Interviewer: What is the target?

Designer: A PqqD family protein from Deinococcus, possibly one domain of it. The site spans a face of strands, neighbouring loops and a nonpolar patch on the helices.

Interviewer: The target sequence is MWTADPDVLITDLQDELVLMHARSAQMYRLNDVARTIWQHLPASQETLLQALLTQYEVSPEQAGADLDRLLNELSRLEMVRRT

The binder is a nanobody, starting as QVQLQESGGGLVMTGGSLRLSCAVSGRTDLVVAVAWFRQAPGKEREFVSGMVLRAGTTYSADSVKDRFTISRDKTKNTVYLQMNSLKPEDTAVYYCAAYAPREGDDSANQPLTTYWGQGTQVTVSS

Here is the predicted structure of the unmutated complex.
Amino acid sequence: MWTADPDVLITDLQDELVLMHARSAQMYRLNDVARTIWQHLPASQETLLQALLTQYEVSPEQAGADLDRLLNELSRLEMVRRT
Amino acid sequence: QVQLQESGGGLVMTGGSLRLSCAVSGRTDLVVAVAWFRQAPGKEREFVSGMVLRAGTTYSADSVKDRFTISRDKTKNTVYLQMNSLKPEDTAVYYCAAYAPREGDDSANQPLTTYWGQGTQVTVSS
């Protein structure tokens, strides 16, 4: 289960999302696809993958790899937590 | 590639007001957001207020949101922090930070590089 860190401030620019972690002073910019992923939180990684496969024309392997990379990077920056 | 200069700090009495300025220069076209942080002696740096420039959206920490206002003058590339009803616990060094993409990195999803000013001291006396 992935959840947004409670210290994250969110600005929705419609075509992207800007995340700021107030405690760490880090910011991350998400493109349109990653914004969609963020908007499904809290969710399991399987649920997020299914949302990508339903909404975009992408192979399960590519979507899975891209999702894993995104979640790991956001976790490193404390934007998301795995429970 | 992005430089910041704070000004406007000083000594003020409890209940007084100050306006801090953060002049942003260099590649100002790349700046996504500007924020104010503060650090009192022996404490961790804490978020005060911030603005995402494209949308004009602002955020403030709960402890200051009724008293501090962040604003921007686009023509001067300057962001302000208006601080009203100051209290002794507001005493700190105040830093501005600008957030921009790393030069040469066009990744679709990426952390933003943070550029820090040198800080300006605010001292609130009783």

How should I read the results?

Designer: Both structures and outcomes are computed predictions, not measurements. Numbering is sequential along each chain, not an antibody scheme. Edited residues are the binder's, and the partners they touch are the target's. Each variant is built on and compared with the incumbent, the best design so far.

Interviewer: First, proline in place of Ala55, which grazes Thr11 and Leu13, and aspartate in place of Asn109, which hydrogen-bonds to Tyr28 and Asn31. What happens to affinity?

Designer: Predicted affinity falls sharply. Pro55 rests on Leu13 and Asp109 pairs with Arg69, but those hydrogen bonds go, as does the binder's Arg54 salt bridge to Asp15. Either edit could be responsible.

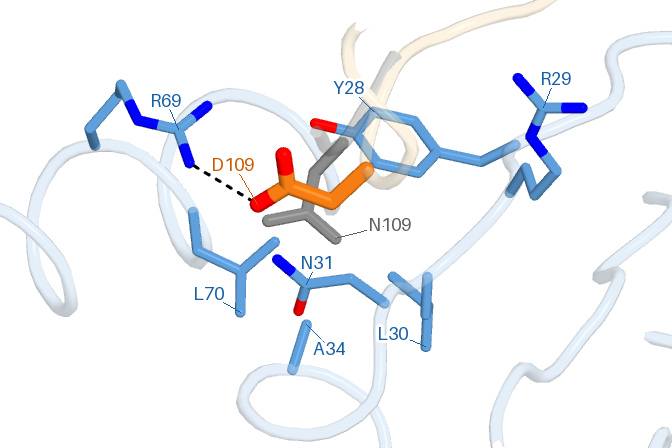
Aspartate in place of Asn109 near target Asn31 and Arg69, with the old side chain gray, the new orange and target residues blue. Each close-up shows one of several predicted models, with close polar atoms joined by dashes; the description keeps to bonds found in a majority of the models.

Interviewer: Take aspartate in place of Ala108, which lies against Asn31, and arginine in place of Thr114, which brushes Ala25. Would they hurt the binder's grip?

Designer: No, the predicted grip improves greatly, making this the incumbent. Asp108 adds a hydrogen bond to Asn31, while Arg114 only skims Ser24 through Gln26. The bond is a plausible cause, though neither edit appears alone.

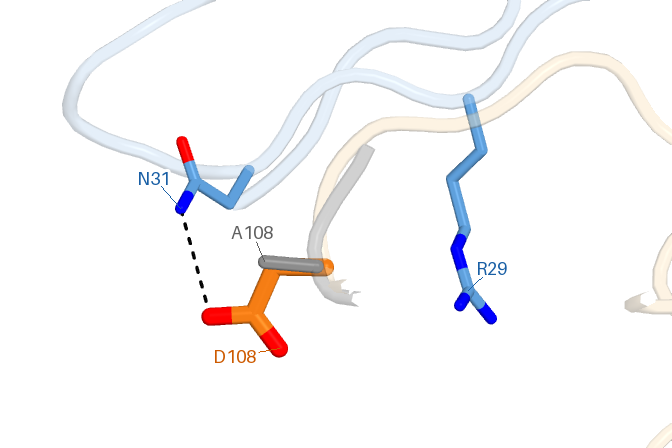
Aspartate in place of Ala108, with target Arg29 and Asn31.

Interviewer: In CDR2, Val52 touches Thr11 and Val18; Tyr59 covers Leu9 and Met20 and hydrogen-bonds to Thr11. Are tyrosine in place of Val52 and alanine in place of Tyr59 likely to strengthen binding?

Designer: No, predicted binding is much weaker. Tyr52 also reaches Met27, but Ala59 makes no lasting contact. Uncovering that nonpolar strand surface is probably costly.

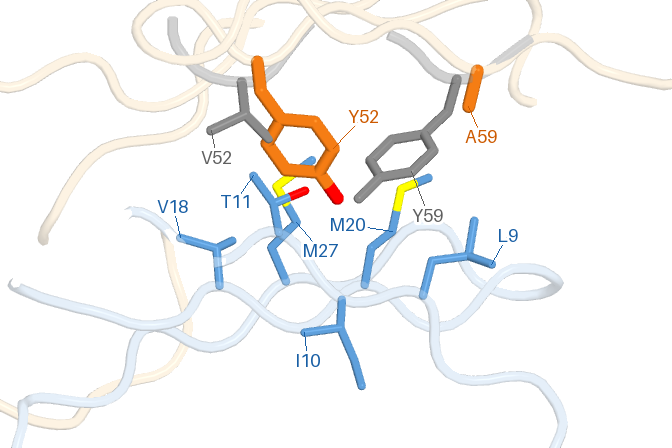
Tyrosine in place of Val52 and alanine in place of Tyr59, with target Leu9, Thr11, Val18 and Met20.

Interviewer: Consider isoleucine in place of Val52, plus glutamate in place of Gln110, whose backbone pairs with Arg29. Would that mature affinity?

Designer: No, computed affinity stays flat. Ile52 adds Met27, and Glu110 keeps the backbone bond while forming a salt bridge with Arg29. Exposed charge pairs often gain little over contact with water.

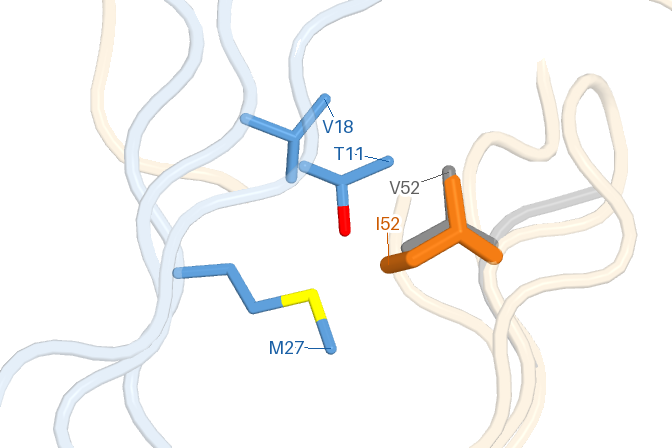
Isoleucine in place of Val52, with target Thr11, Val18 and Met27.

Interviewer: Is serine in place of Val52, with threonine in place of the Asn31-bonded Asp108, favourable or unfavourable?

Designer: Strongly unfavourable in the prediction. Ser52 loses Val18 and hardly reaches Thr11, while Thr108 lets go of Asn31. Both losses may matter.

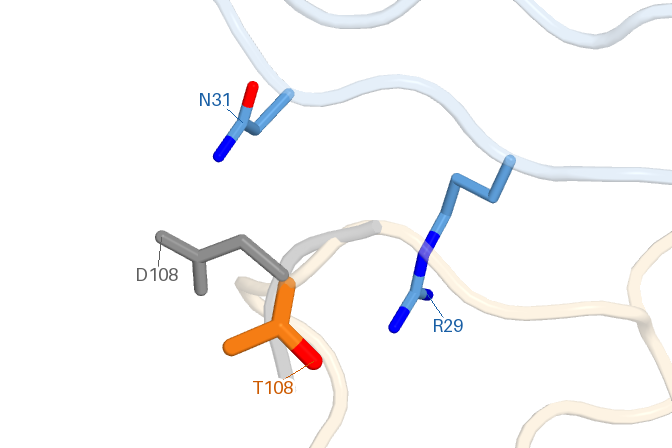
Threonine in place of Asp108, with target Arg29 and Asn31.

Interviewer: At the positions facing Asn31 and Arg29, are glutamate in place of Asp108 and tyrosine in place of Gln110 likely to hurt the interaction?

Designer: No, it is expected to stay about the same. Glu108 still bonds to Asn31, and Tyr110 leans on Arg29 with its backbone bond intact. That bond needs no particular side chain, which may explain the tolerance.

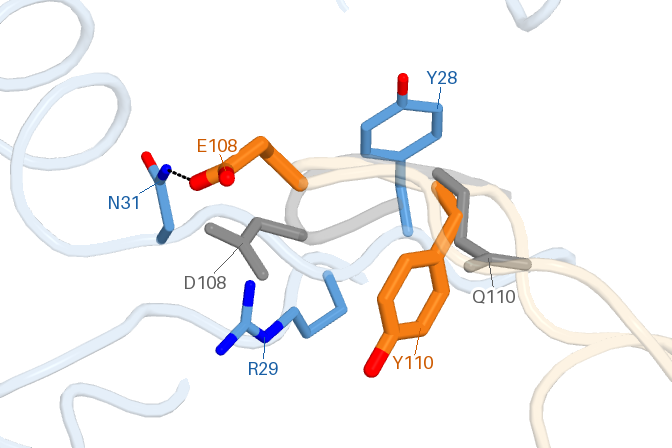
Glutamate in place of Asp108 and tyrosine in place of Gln110, with target Tyr28, Arg29 and Asn31.

Interviewer: The incumbent's Asn109 bonds to Asn31, and its Leu112 touches Arg29 and Met27, pairing backbones with the latter. What do leucine in place of Asn109 and tyrosine in place of Leu112 do to affinity?

Designer: They lower it greatly in the prediction. Leu109 shifts to Tyr28, Leu30 and Leu74, and Tyr112 spreads onto Val18, which the binder's Val32 leaves. The ring may crowd the interface, but the contacts don't settle it.

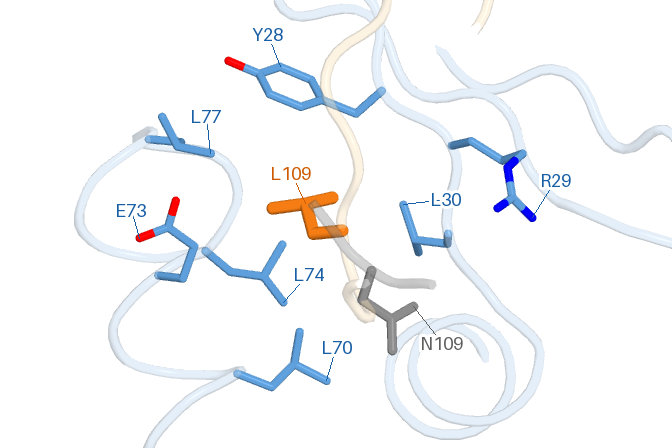
Leucine in place of Asn109, with target Tyr28, Leu30 and Leu74.

Interviewer: Arg54 lies on Leu13, bonds to its backbone and pairs with Asp15. Would tyrosine in place of Arg54, with glycine in place of Leu112, hurt the grip?

Designer: Yes, predicted binding is far weaker. The complex is too uncertain to read contacts from. Losing both a charge pair and a nonpolar side chain plausibly removes two anchors.

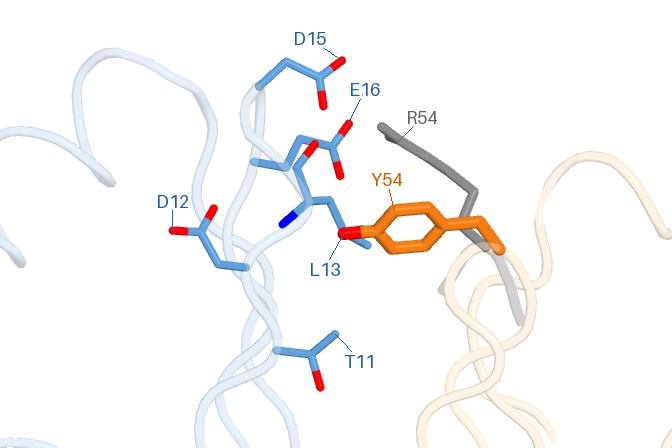
Tyrosine in place of Arg54, overlaid on the earlier design's pose, with target Leu13, Asp15 and Glu16.

Interviewer: Are asparagine in place of Arg54 and tyrosine in place of Asn109, the partners of Asp15 and Asn31, likely to strengthen binding?

Designer: No, it is predicted to weaken greatly. Tyr109 reaches Tyr28, Leu30 and Leu77 and bonds to Glu73, but Asn54 scarcely meets Leu13 and forms no salt bridge. Both variants lacking Arg54 fare badly, suggesting this acidic loop suits a long, positive side chain.

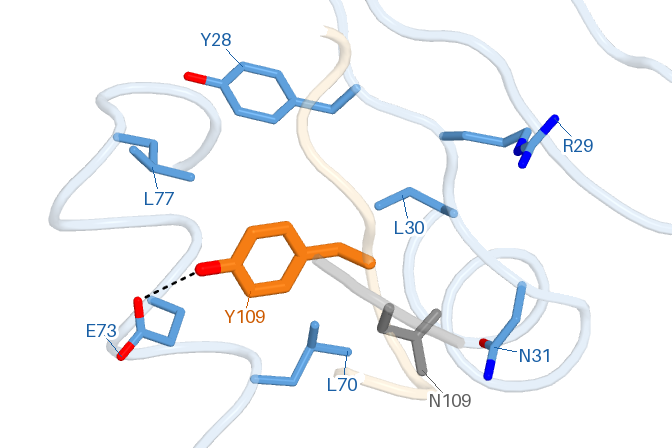
Tyrosine in place of Asn109, with target Tyr28, Leu30, Glu73 and Leu77.

Interviewer: Would glutamine in place of Asp108 and leucine in place of Asn109, both beside Asn31, mature affinity?

Designer: No, modelled affinity holds level. Gln108 holds Asn31 through the backbone, and Leu109 settles among Tyr28, Leu30, Leu70, Glu73 and Leu74. Leucine can be accommodated, then, which points toward Tyr112 in the earlier loss.

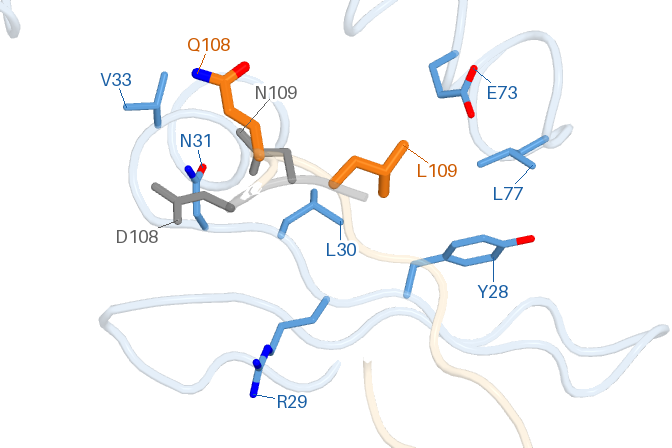
Leucine in place of Asn109 and glutamine in place of Asp108, with target Tyr28, Leu30, Asn31 and Glu73.

Interviewer: Tyr99 in CDR3 rests on Met27 and bonds to the Ala25 backbone. Is aspartate in place of Tyr99, with glutamate in place of Asp108, favourable?

Designer: It is computed to be highly unfavourable. Glu108 keeps Asn31; Asp99 touches Met27 but loses the Ala25 bond. Since Glu108 is tolerated elsewhere, I suspect the short, charged aspartate beside nonpolar Met27.

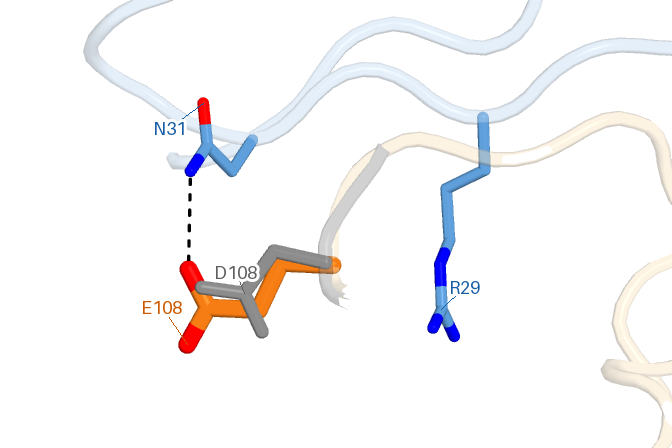
Glutamate in place of Asp108, with target Arg29 and Asn31.

Interviewer: Is isoleucine in place of Tyr99, together with isoleucine in place of Val52 over Thr11 and Val18, likely to hurt?

Designer: Yes, the predicted interaction is weaker. Both isoleucines touch Met27, but Ile52 leaves Val18 and Ile99 cannot bond to Ala25. Ile52 also appears in a neutral variant, so position 99 is the likelier cause.

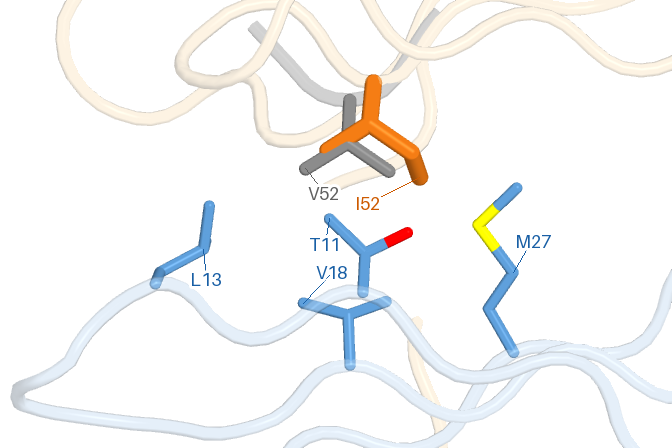
Isoleucine in place of Val52, with target Thr11, Val18 and Met27.

Interviewer: Pro111 sits against Tyr28 and Leu77. What does isoleucine in place of Pro111, with arginine in place of Tyr59 over Leu9 and Met20, do to affinity?

Designer: It lowers predicted affinity. Ile111 keeps both partners. Arg59 touches Leu9 and bonds to Thr11 and the Ile10 backbone, but leaves Met20. Polar bonds may not make up for the ring's coverage.

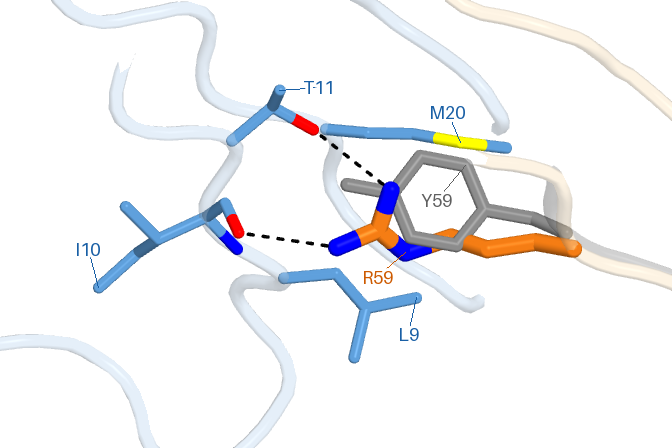
Arginine in place of Tyr59, with target Leu9, Ile10, Thr11 and Met20.

Interviewer: Would arginine in place of Tyr59, with phenylalanine in place of the Ala25-bonded Tyr99, hurt the grip?

Designer: Yes, modelled binding weakens greatly. Arg59 misses both Met20 and Thr11. Phe99 stays on Met27 but has no hydroxyl for Ala25. Every replacement at 99 loses that bond, so it probably matters, though none is made alone.

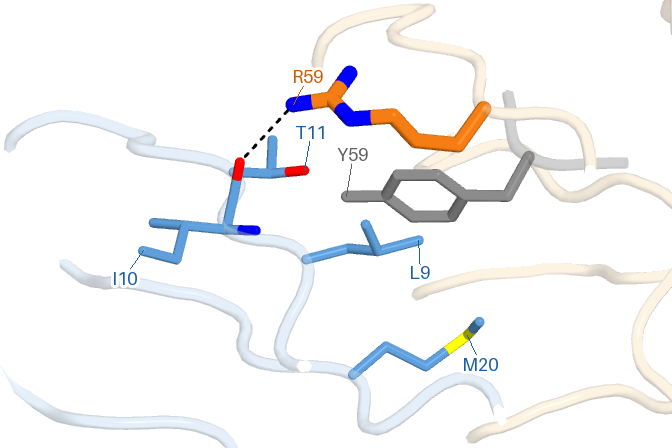
Arginine in place of Tyr59, with target Leu9, Ile10, Thr11 and Met20.

Interviewer: Are phenylalanine in place of Tyr59 and serine in place of Asn109, which bond to Thr11 and Asn31 respectively, likely to strengthen binding?

Designer: No, the prediction is about neutral. Ser109 preserves the Asn31 bonds. Phe59 gives up Thr11 but still covers Leu9 and Met20, suggesting the ring matters more than the hydroxyl here.

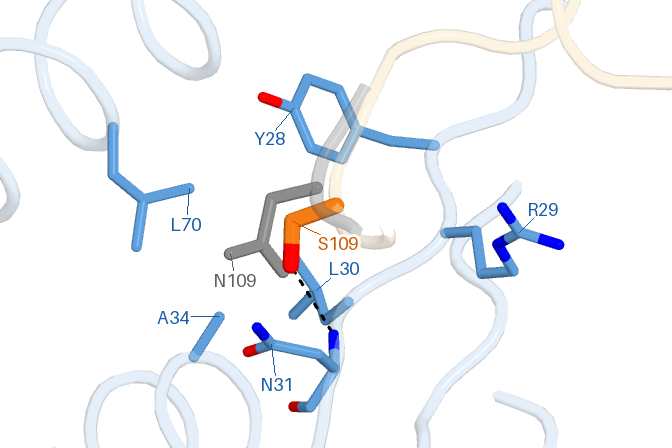
Serine in place of Asn109, with target Tyr28, Leu30 and Asn31.

Interviewer: Would threonine in place of Pro101, which just brushes Arg29, and valine in place of Asn109, beside Asn31, mature affinity?

Designer: Yes, predicted affinity improves, and this becomes the incumbent. Thr101 settles against Arg29. Val109 trades the Asn31 bonds for Tyr28, Leu30, Leu74 and Met79, while the binder's Asp108 gains a backbone bond to Asn31. Compact valine may suit this nonpolar patch, but leucine reaches it without a gain, and Thr101 could be contributing.

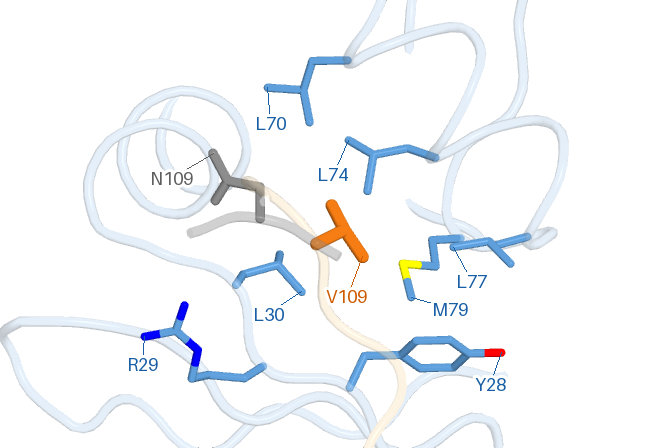
Valine in place of Asn109, with target Tyr28, Leu30, Leu74 and Met79.

Interviewer: Which design is best overall?

Designer: That one, carrying Thr101, Asp108, Val109 and Arg114. It is predicted to bind far better than the start, with a confidently modelled interface. Its sequence is QVQLQESGGGLVMTGGSLRLSCAVSGRTDLVVAVAWFRQAPGKEREFVSGMVLRAGTTYSADSVKDRFTISRDKTKNTVYLQMNSLKPEDTAVYYCAAYATREGDDSDVQPLTRYWGQGTQVTVSS

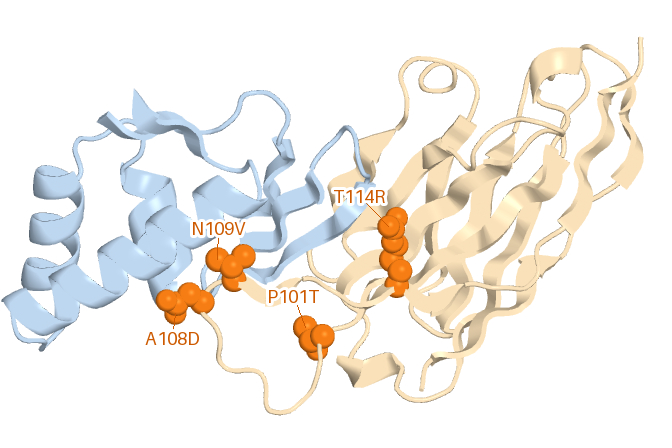
The final complex, with the target pale blue, the binder pale orange and side chains that differ from the start as orange spheres.

Interviewer: What does this target want from a binder?

Designer: With the caution that edits come in pairs, the predictions favour arginine at binder position 54 for the target's Asp15 and Glu16, an aromatic ring at 59 over Leu9 and Met20, and valine or isoleucine at 52.

In CDR3, they favour tyrosine at 99 to reach the Ala25 backbone, and aspartate, glutamate or glutamine at 108 against Asn31. Valine at 109, alongside threonine at 101, does best at the nonpolar patch. Binder positions 110 and 112 pair backbones with Arg29 and Met27; 110 accepts varied side chains, while 112 fares best as leucine.

They argue against stripping the ring from 59, replacing Arg54 or Tyr99, putting serine or tyrosine at 52, and putting glycine or tyrosine at 112. An extra salt bridge or a bulkier side chain does not guarantee better predicted binding.